# Designing a minibinder for a bacterial calcium-binding protein

The surface our binder covers combines an exposed strand edge with a patch of aromatic and leucine side chains, bordered by acidic residues. It belongs to a bacterial calcium-binding protein, and the binder is an 86-residue minibinder. All structures and binding effects here are computed, and would need confirming by experiment.

Target: MDPDDARSEYQGWWIYIDPDEHLVELVDLDLDLDTLCDLLRCDATDLIELNEPFLGYVDGEGEWQERQTRWYLQGRECWGPMVVFRYLSEEEGPGSCSYEDLEQFEEWVDFY

Starting binder: MKMLKKLVKLIFFPFGLKPEDAKEVDIKDYNVDLKLFKGKEIVAAFEFEDFGLVIVENKDGNYLVYKFDKETGEAKYVMRIPKEAQ

Each candidate mutates the parent sequence, the best binder so far. Mutations carry forward only when their candidate becomes the parent sequence.

## 1. K6M, L10M, G16F, E84R

Q: Binder K6 rests on target Y87 and binder L10 on target L47, F85 and Y87, while binder G16 and E84 only graze the surface. Is the K6M, L10M, G16F, E84R candidate predicted to strengthen or weaken binding?

A: Predicted to weaken it. No reliable bound structure emerges, so contacts cannot single out a culprit.

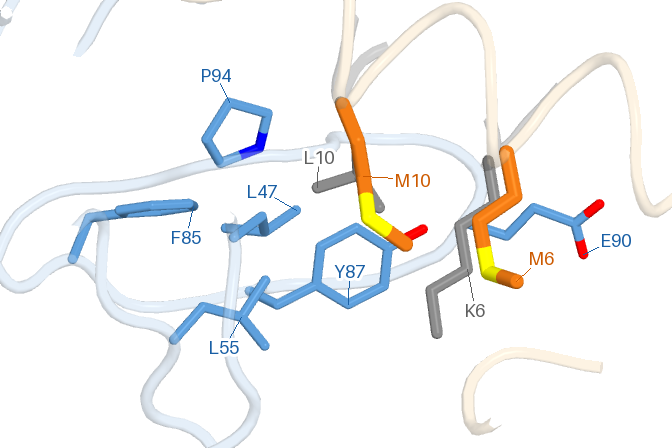
L10M and K6M near target L47, F85 and Y87, with old side chains gray, new ones orange and target residues blue. Each close-up shows one of several predicted models, with close polar atoms joined by dashes; a bond that most other predictions lack is treated as absent in the text.

## 2. E84S

Q: E84, in a binder loop, brushes target E49. Does E84S strengthen the binder's hold?

A: Yes, predicted binding strengthens. The serine hydrogen-bonds to target E49, and binder A85 settles against the same residue. Removing a negative charge beside a glutamate probably helps. This becomes the parent sequence.

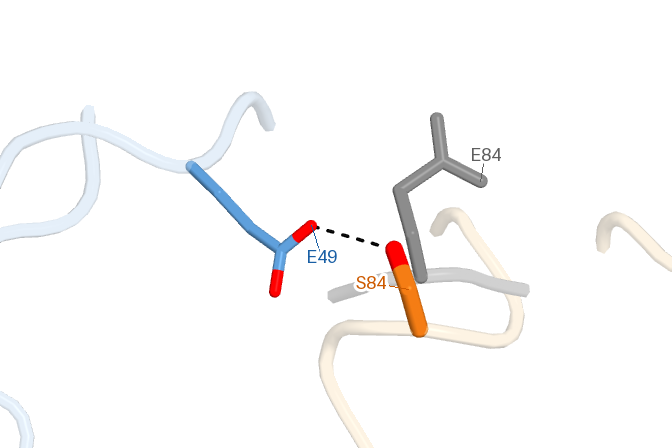
E84S beside target E49.

## 3. F13W, I81L

Q: F13, on the binder's first helix, sits among target W14, L31, F85 and P94; I81, on its fourth strand, meets target L47. What's the binding verdict on F13W with I81L?

A: Unfavorable: weaker predicted binding. Both keep their partners, and tryptophan adds target Y10 and Y57, but packing elsewhere on target Y87, D46 and E49 is lost. Either mutation may shift the fit.

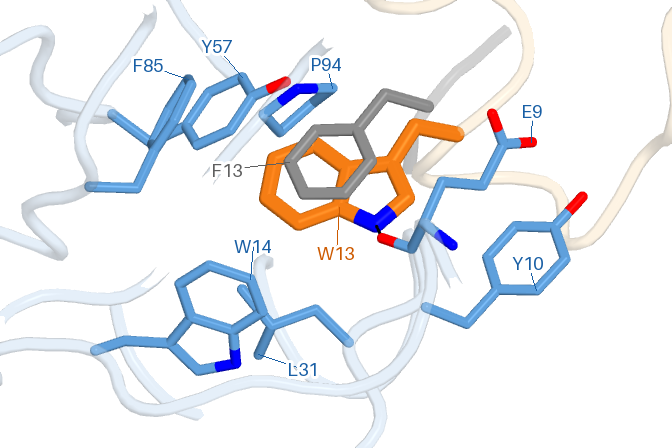
F13W among target Y10, W14, L31, Y57 and F85.

## 4. R80H

Q: R80, on the binder's fourth strand, forms backbone hydrogen bonds with target T45 and L47 and a salt bridge with D46. Does R80H lose affinity?

A: Yes, predicted affinity falls sharply, leaving no dependable model of the complex. Histidine, shorter and mostly neutral, probably cannot sustain the salt bridge.

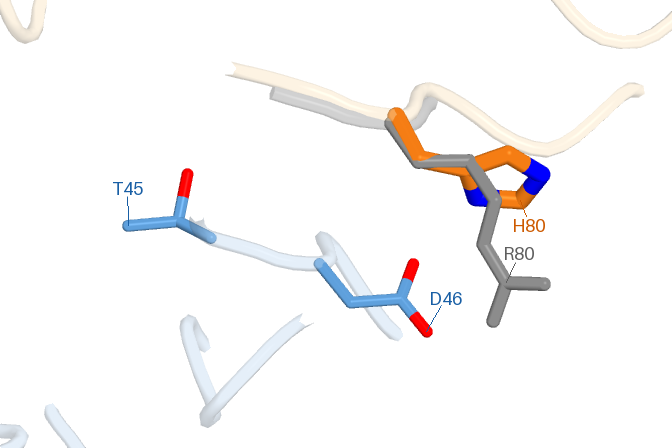
R80H beside target T45 and D46.

## 5. E20K, S84E

Q: Binder loop residue E20 has no lasting target contact, while binder S84 hydrogen-bonds to target E49. What are E20K and S84E likely to do to binding?

A: Likely diminish it, by prediction. The hydrogen bond disappears, as does binder A85's packing. Renewed repulsion from target E49 is plausible, though E20K may contribute.

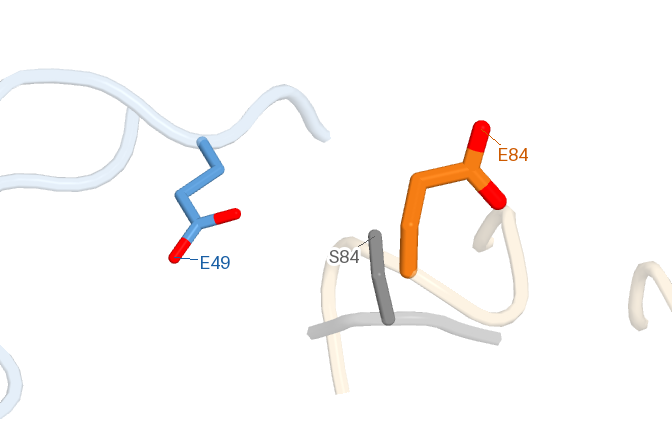
S84E beside target E49.

## 6. K9H, L17R

Q: Binder helix residue K9 hydrogen-bonds to the backbone of target E90 and E91; binder loop residue L17 lacks a regular partner. Are K9H and L17R predicted to strengthen or weaken binding?

A: Predicted to strengthen it greatly. Histidine nestles against target Y87, E90, G93 and P94, hydrogen-bonding to Y10 and the E90 backbone, while arginine merely skims target Y10. The ring's fit may explain the gain, but neither mutation is tested alone. Both enter the parent sequence.

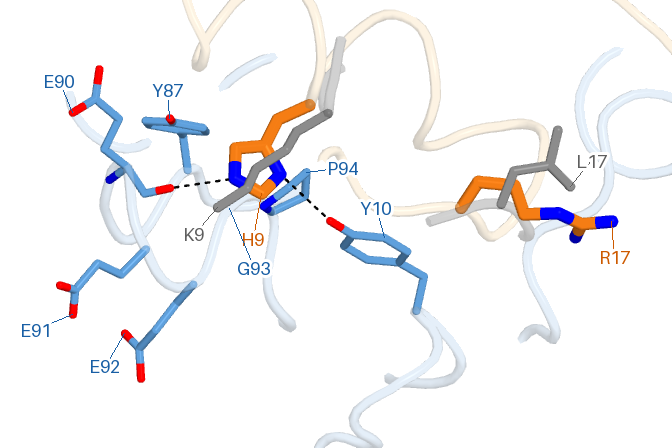
K9H and L17R near target Y10, Y87, E90 and P94.

## 7. H9K, K18E

Q: Binder H9 occupies that niche, and binder loop residue K18 leans on target Y10. Do H9K and K18E strengthen the hold?

A: No, predicted binding gets weaker. Lysine bonds to the backbone of target E90 and E91 but loses the ring's packing. Glutamate stays on target Y10, close to negatively charged target E9. Either could be costly.

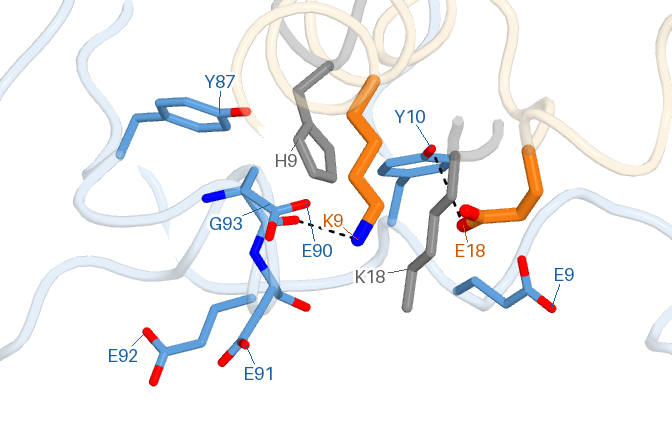
H9K and K18E near target E9, Y10, Y87 and E90.

## 8. P14K

Q: Binder helix residue P14 touches target L33 and Y57 and shares a backbone hydrogen bond with L33. What's the verdict on P14K?

A: Unfavorable: much weaker predicted binding. Lysine keeps those contacts, reaches target L36 and hydrogen-bonds to T45, although binder M79 leaves that threonine. Perhaps proline's rigidity matters more than added contacts.

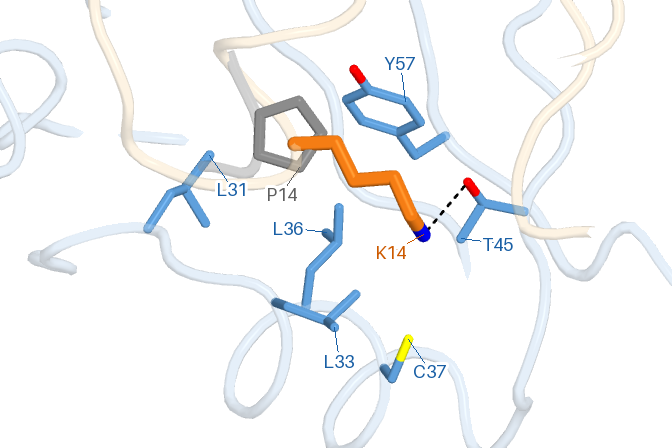
P14K among target L33, L36, T45 and Y57.

## 9. H9N, F13L

Q: Binder H9 lies against target Y87, E90, G93 and P94; binder F13 fills the pocket of target Y10, W14, L31, Y57, F85 and P94. Does the H9N, F13L candidate lose affinity?

A: Yes, the predicted loss is large. Asparagine hydrogen-bonds to target Y87 and E90 but gives up G93 and P94, and leucine misses target W14. Both smaller side chains probably underfill their sites.

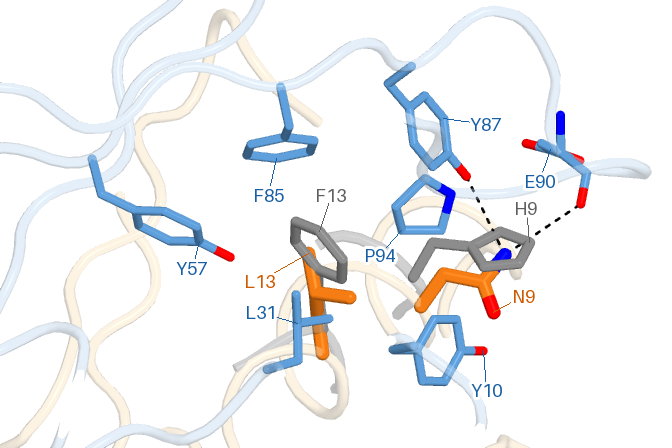
F13L and H9N near target L31, Y57, F85 and Y87.

## 10. F13T

Q: Binder F13 sits in that largely aromatic pocket. What's F13T alone likely to do to binding?

A: It is predicted to diminish it severely. Threonine retains only target Y10, L31 and P94. A small polar side chain presumably cannot replace a ring packed against other rings.

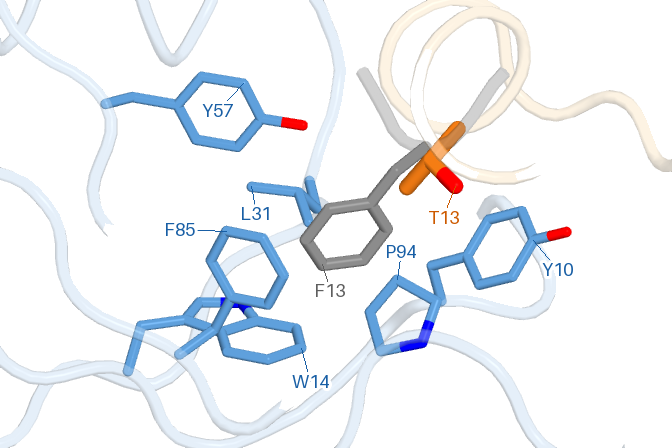
F13T among target W14, L31, Y57 and F85.

## 11. R80H, I81R

Q: Binder R80 pairs with target D46, and binder I81 covers target L47. Are R80H and I81R predicted to strengthen or weaken binding?

A: Predicted to weaken it greatly, with no trustworthy bound arrangement. R80H is already damaging alone; a charge beside hydrophobic target L47 may add to the harm.

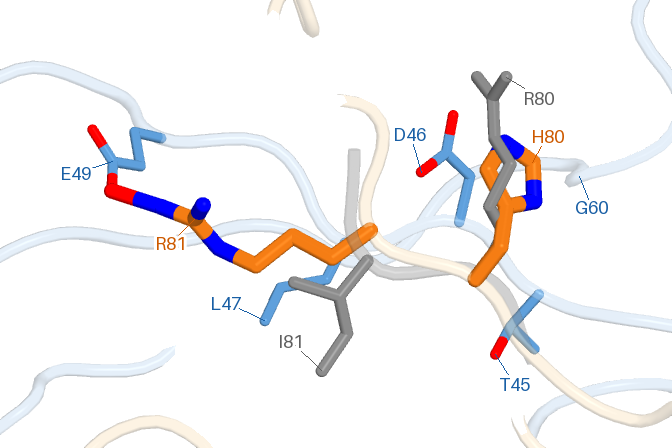
R80H and I81R near target T45, D46 and L47.

## 12. P14K, A85S

Q: Binder P14 meets target L33 and Y57, while A85, in the binder's tail, grazes target L47 and E49. Do P14K and A85S strengthen the hold?

A: No, predicted binding gets much weaker. Lysine again reaches target T45, now without the backbone bond to L33, and serine finds no stable partner. Given candidate 8, P14K could account for this.

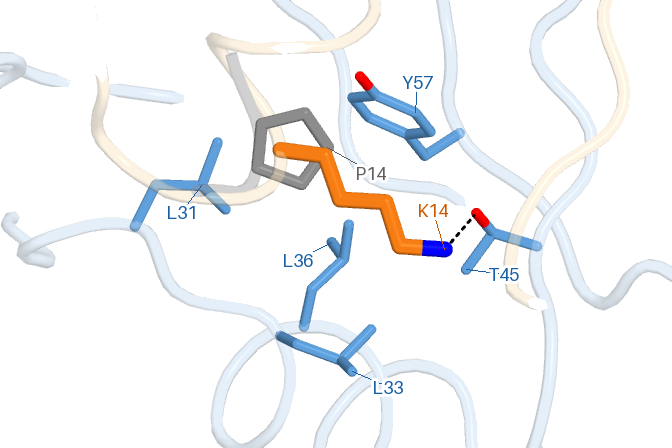
P14K near target L33, T45 and Y57.

## 13. K6W, R17Y, K18V, R80K

Q: Binder K6 touches target Y87, binder R17 and K18 lie by target Y10, and binder R80 pairs with target D46. What's the verdict on K6W, R17Y, K18V and R80K?

A: Unfavorable: far weaker predicted binding. Yet lysine keeps the salt bridge, tryptophan meets target Y87 and E90, valine meets target E9 and Y10, and tyrosine skims Y10. The contacts do not explain the drop.

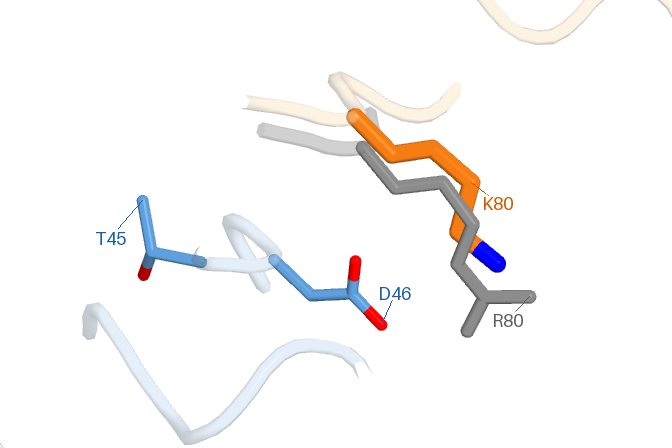
R80K beside target T45 and D46.

## 14. K6E, A85W

Q: Binder K6 rests on target Y87; binder A85 just reaches target L47 and E49. Does the K6E, A85W candidate lose affinity?

A: Yes, computed affinity drops steeply. Tryptophan covers target L47, E49 and L55, but binder I81 loses its packing and glutamate only brushes target Y87 and E90. Charge repulsion, crowding or both may be responsible.

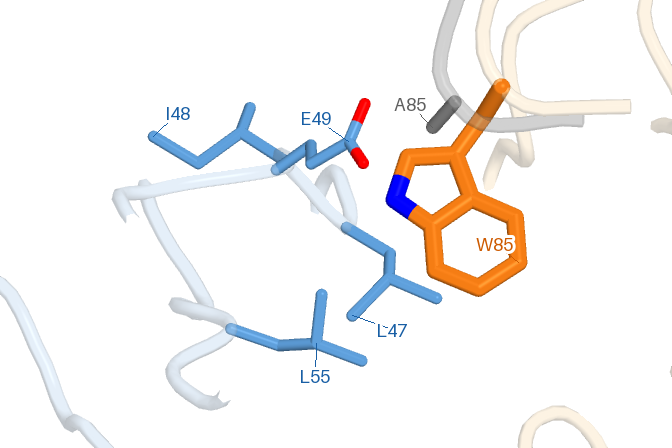
A85W near target L47, E49 and L55.

## 15. F13W, V78Y

Q: Binder F13 fills the aromatic pocket; binder strand residue V78 touches target L33 and bonds to the T45 backbone. What are F13W and V78Y likely to do?

A: Likely diminish binding greatly, the prediction says. Both retain most contacts, but binder H9 loses target Y10, Y87 and P94. Extra bulk may displace the helix, though F13W is again not isolated.

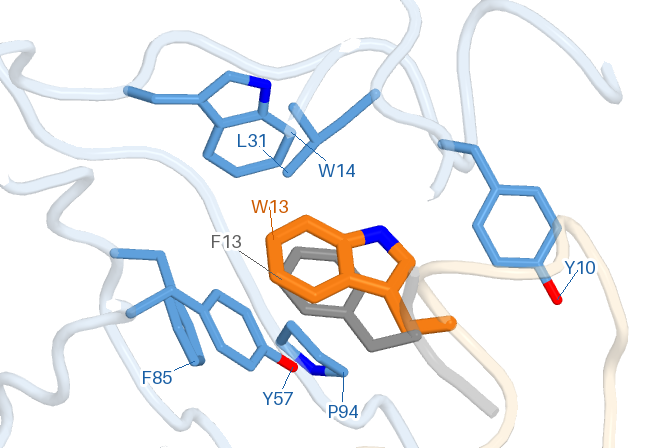
F13W among target W14, Y57, F85 and P94.

## 16. L4S, K18E

Q: Binder loop residue L4 has no consistent target contact, and binder K18 leans on target Y10. Are L4S and K18E predicted to strengthen or weaken binding?

A: Predicted to strengthen it. Serine stays unengaged and glutamate hardly meets target Y10, while binder P82 and S84 regain target L47 and E49. The benefit may be indirect, and it suggests H9K is the liability in candidate 7. Both mutations join the parent sequence.

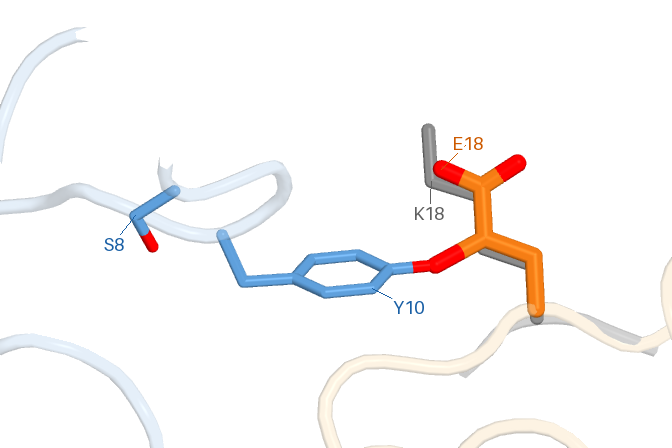
K18E near target S8 and Y10.

## 17. V43I, L64G, Y77H, A85L

Q: Binder strand residues V43 and L64 make no lasting target contact; binder Y77 and A85 touch target A44 and E49, respectively. Do V43I, L64G, Y77H and A85L strengthen the hold?

A: Yes, modelled binding strengthens. Leucine spans target L47, E49 and L55, histidine grazes target D43 and A44, and the others remain unengaged. Added hydrophobic packing is plausible, but the credit cannot be divided. All four enter the parent sequence.

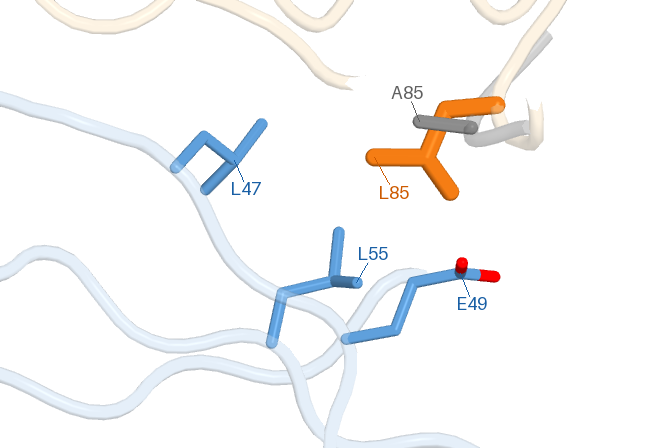
A85L near target L47, E49 and L55.

## 18. V78M, M79W

Q: Binder strand residues V78 and M79 lie against target L33 and T45, respectively. What's the verdict on V78M with M79W?

A: Unfavorable: much weaker predicted binding. Both keep their partners, while binder H9 trades its hydrogen bond to target E90 for one to Y87. Larger side chains may strain the fit, but the contacts give no clear cause.

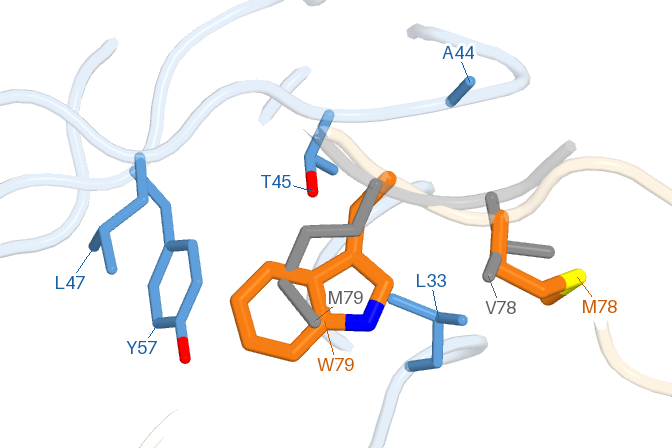
V78M and M79W near target L33, T45 and Y57.

## 19. P14V

Q: Binder P14 shares a backbone hydrogen bond with target L33. Does P14V lose affinity?

A: Yes, predicted affinity falls greatly. Valine keeps the bond and packs against target L33 and Y57, so lost contacts are no explanation. With lysine also faring badly, proline's backbone constraint probably matters.

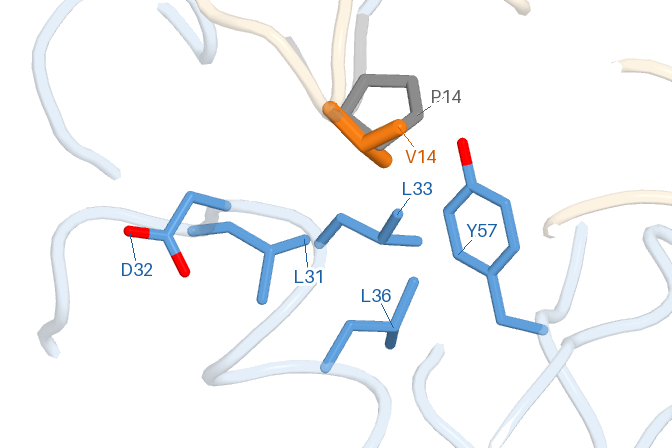
P14V near target L33 and Y57.

## What this target wants

Candidate 17 is the best overall, predicted to bind far better than the start, with a confidently modelled interface. It carries L4S, K9H, L17R, K18E, V43I, L64G, Y77H, E84S and A85L.

Final binder: MKMSKKLVHLIFFPFGREPEDAKEVDIKDYNVDLKLFKGKEIIAAFEFEDFGLVIVENKDGNYGVYKFDKETGEAKHVMRIPKSLQ

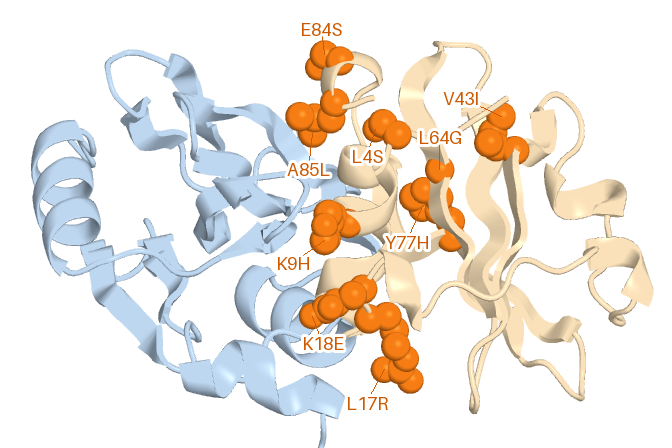
The final complex, with the target pale blue, the binder pale orange and side chains that differ from the start as orange spheres.

The predictions favor a binder helix that fills the aromatic patch: histidine at 9 against target Y87 and P94, leucine at 10 on target L47 and F85, phenylalanine at 13 in the pocket, and proline at 14. They also favor a strand paired with target T45 and L47, with modest hydrophobic side chains at binder 78, 79 and 81 and arginine at 80 facing target D46. In the tail, they prefer serine at 84 beside target E49, and possibly leucine at 85.

They disfavor replacing the proline, shrinking binder F13 or putting histidine at 80. Candidates with bulkier residues at 13, 78 or 79, or without lysine at 6, also fare worse, though always with accompanying mutations. Extra contacts alone do not ensure stronger predicted binding.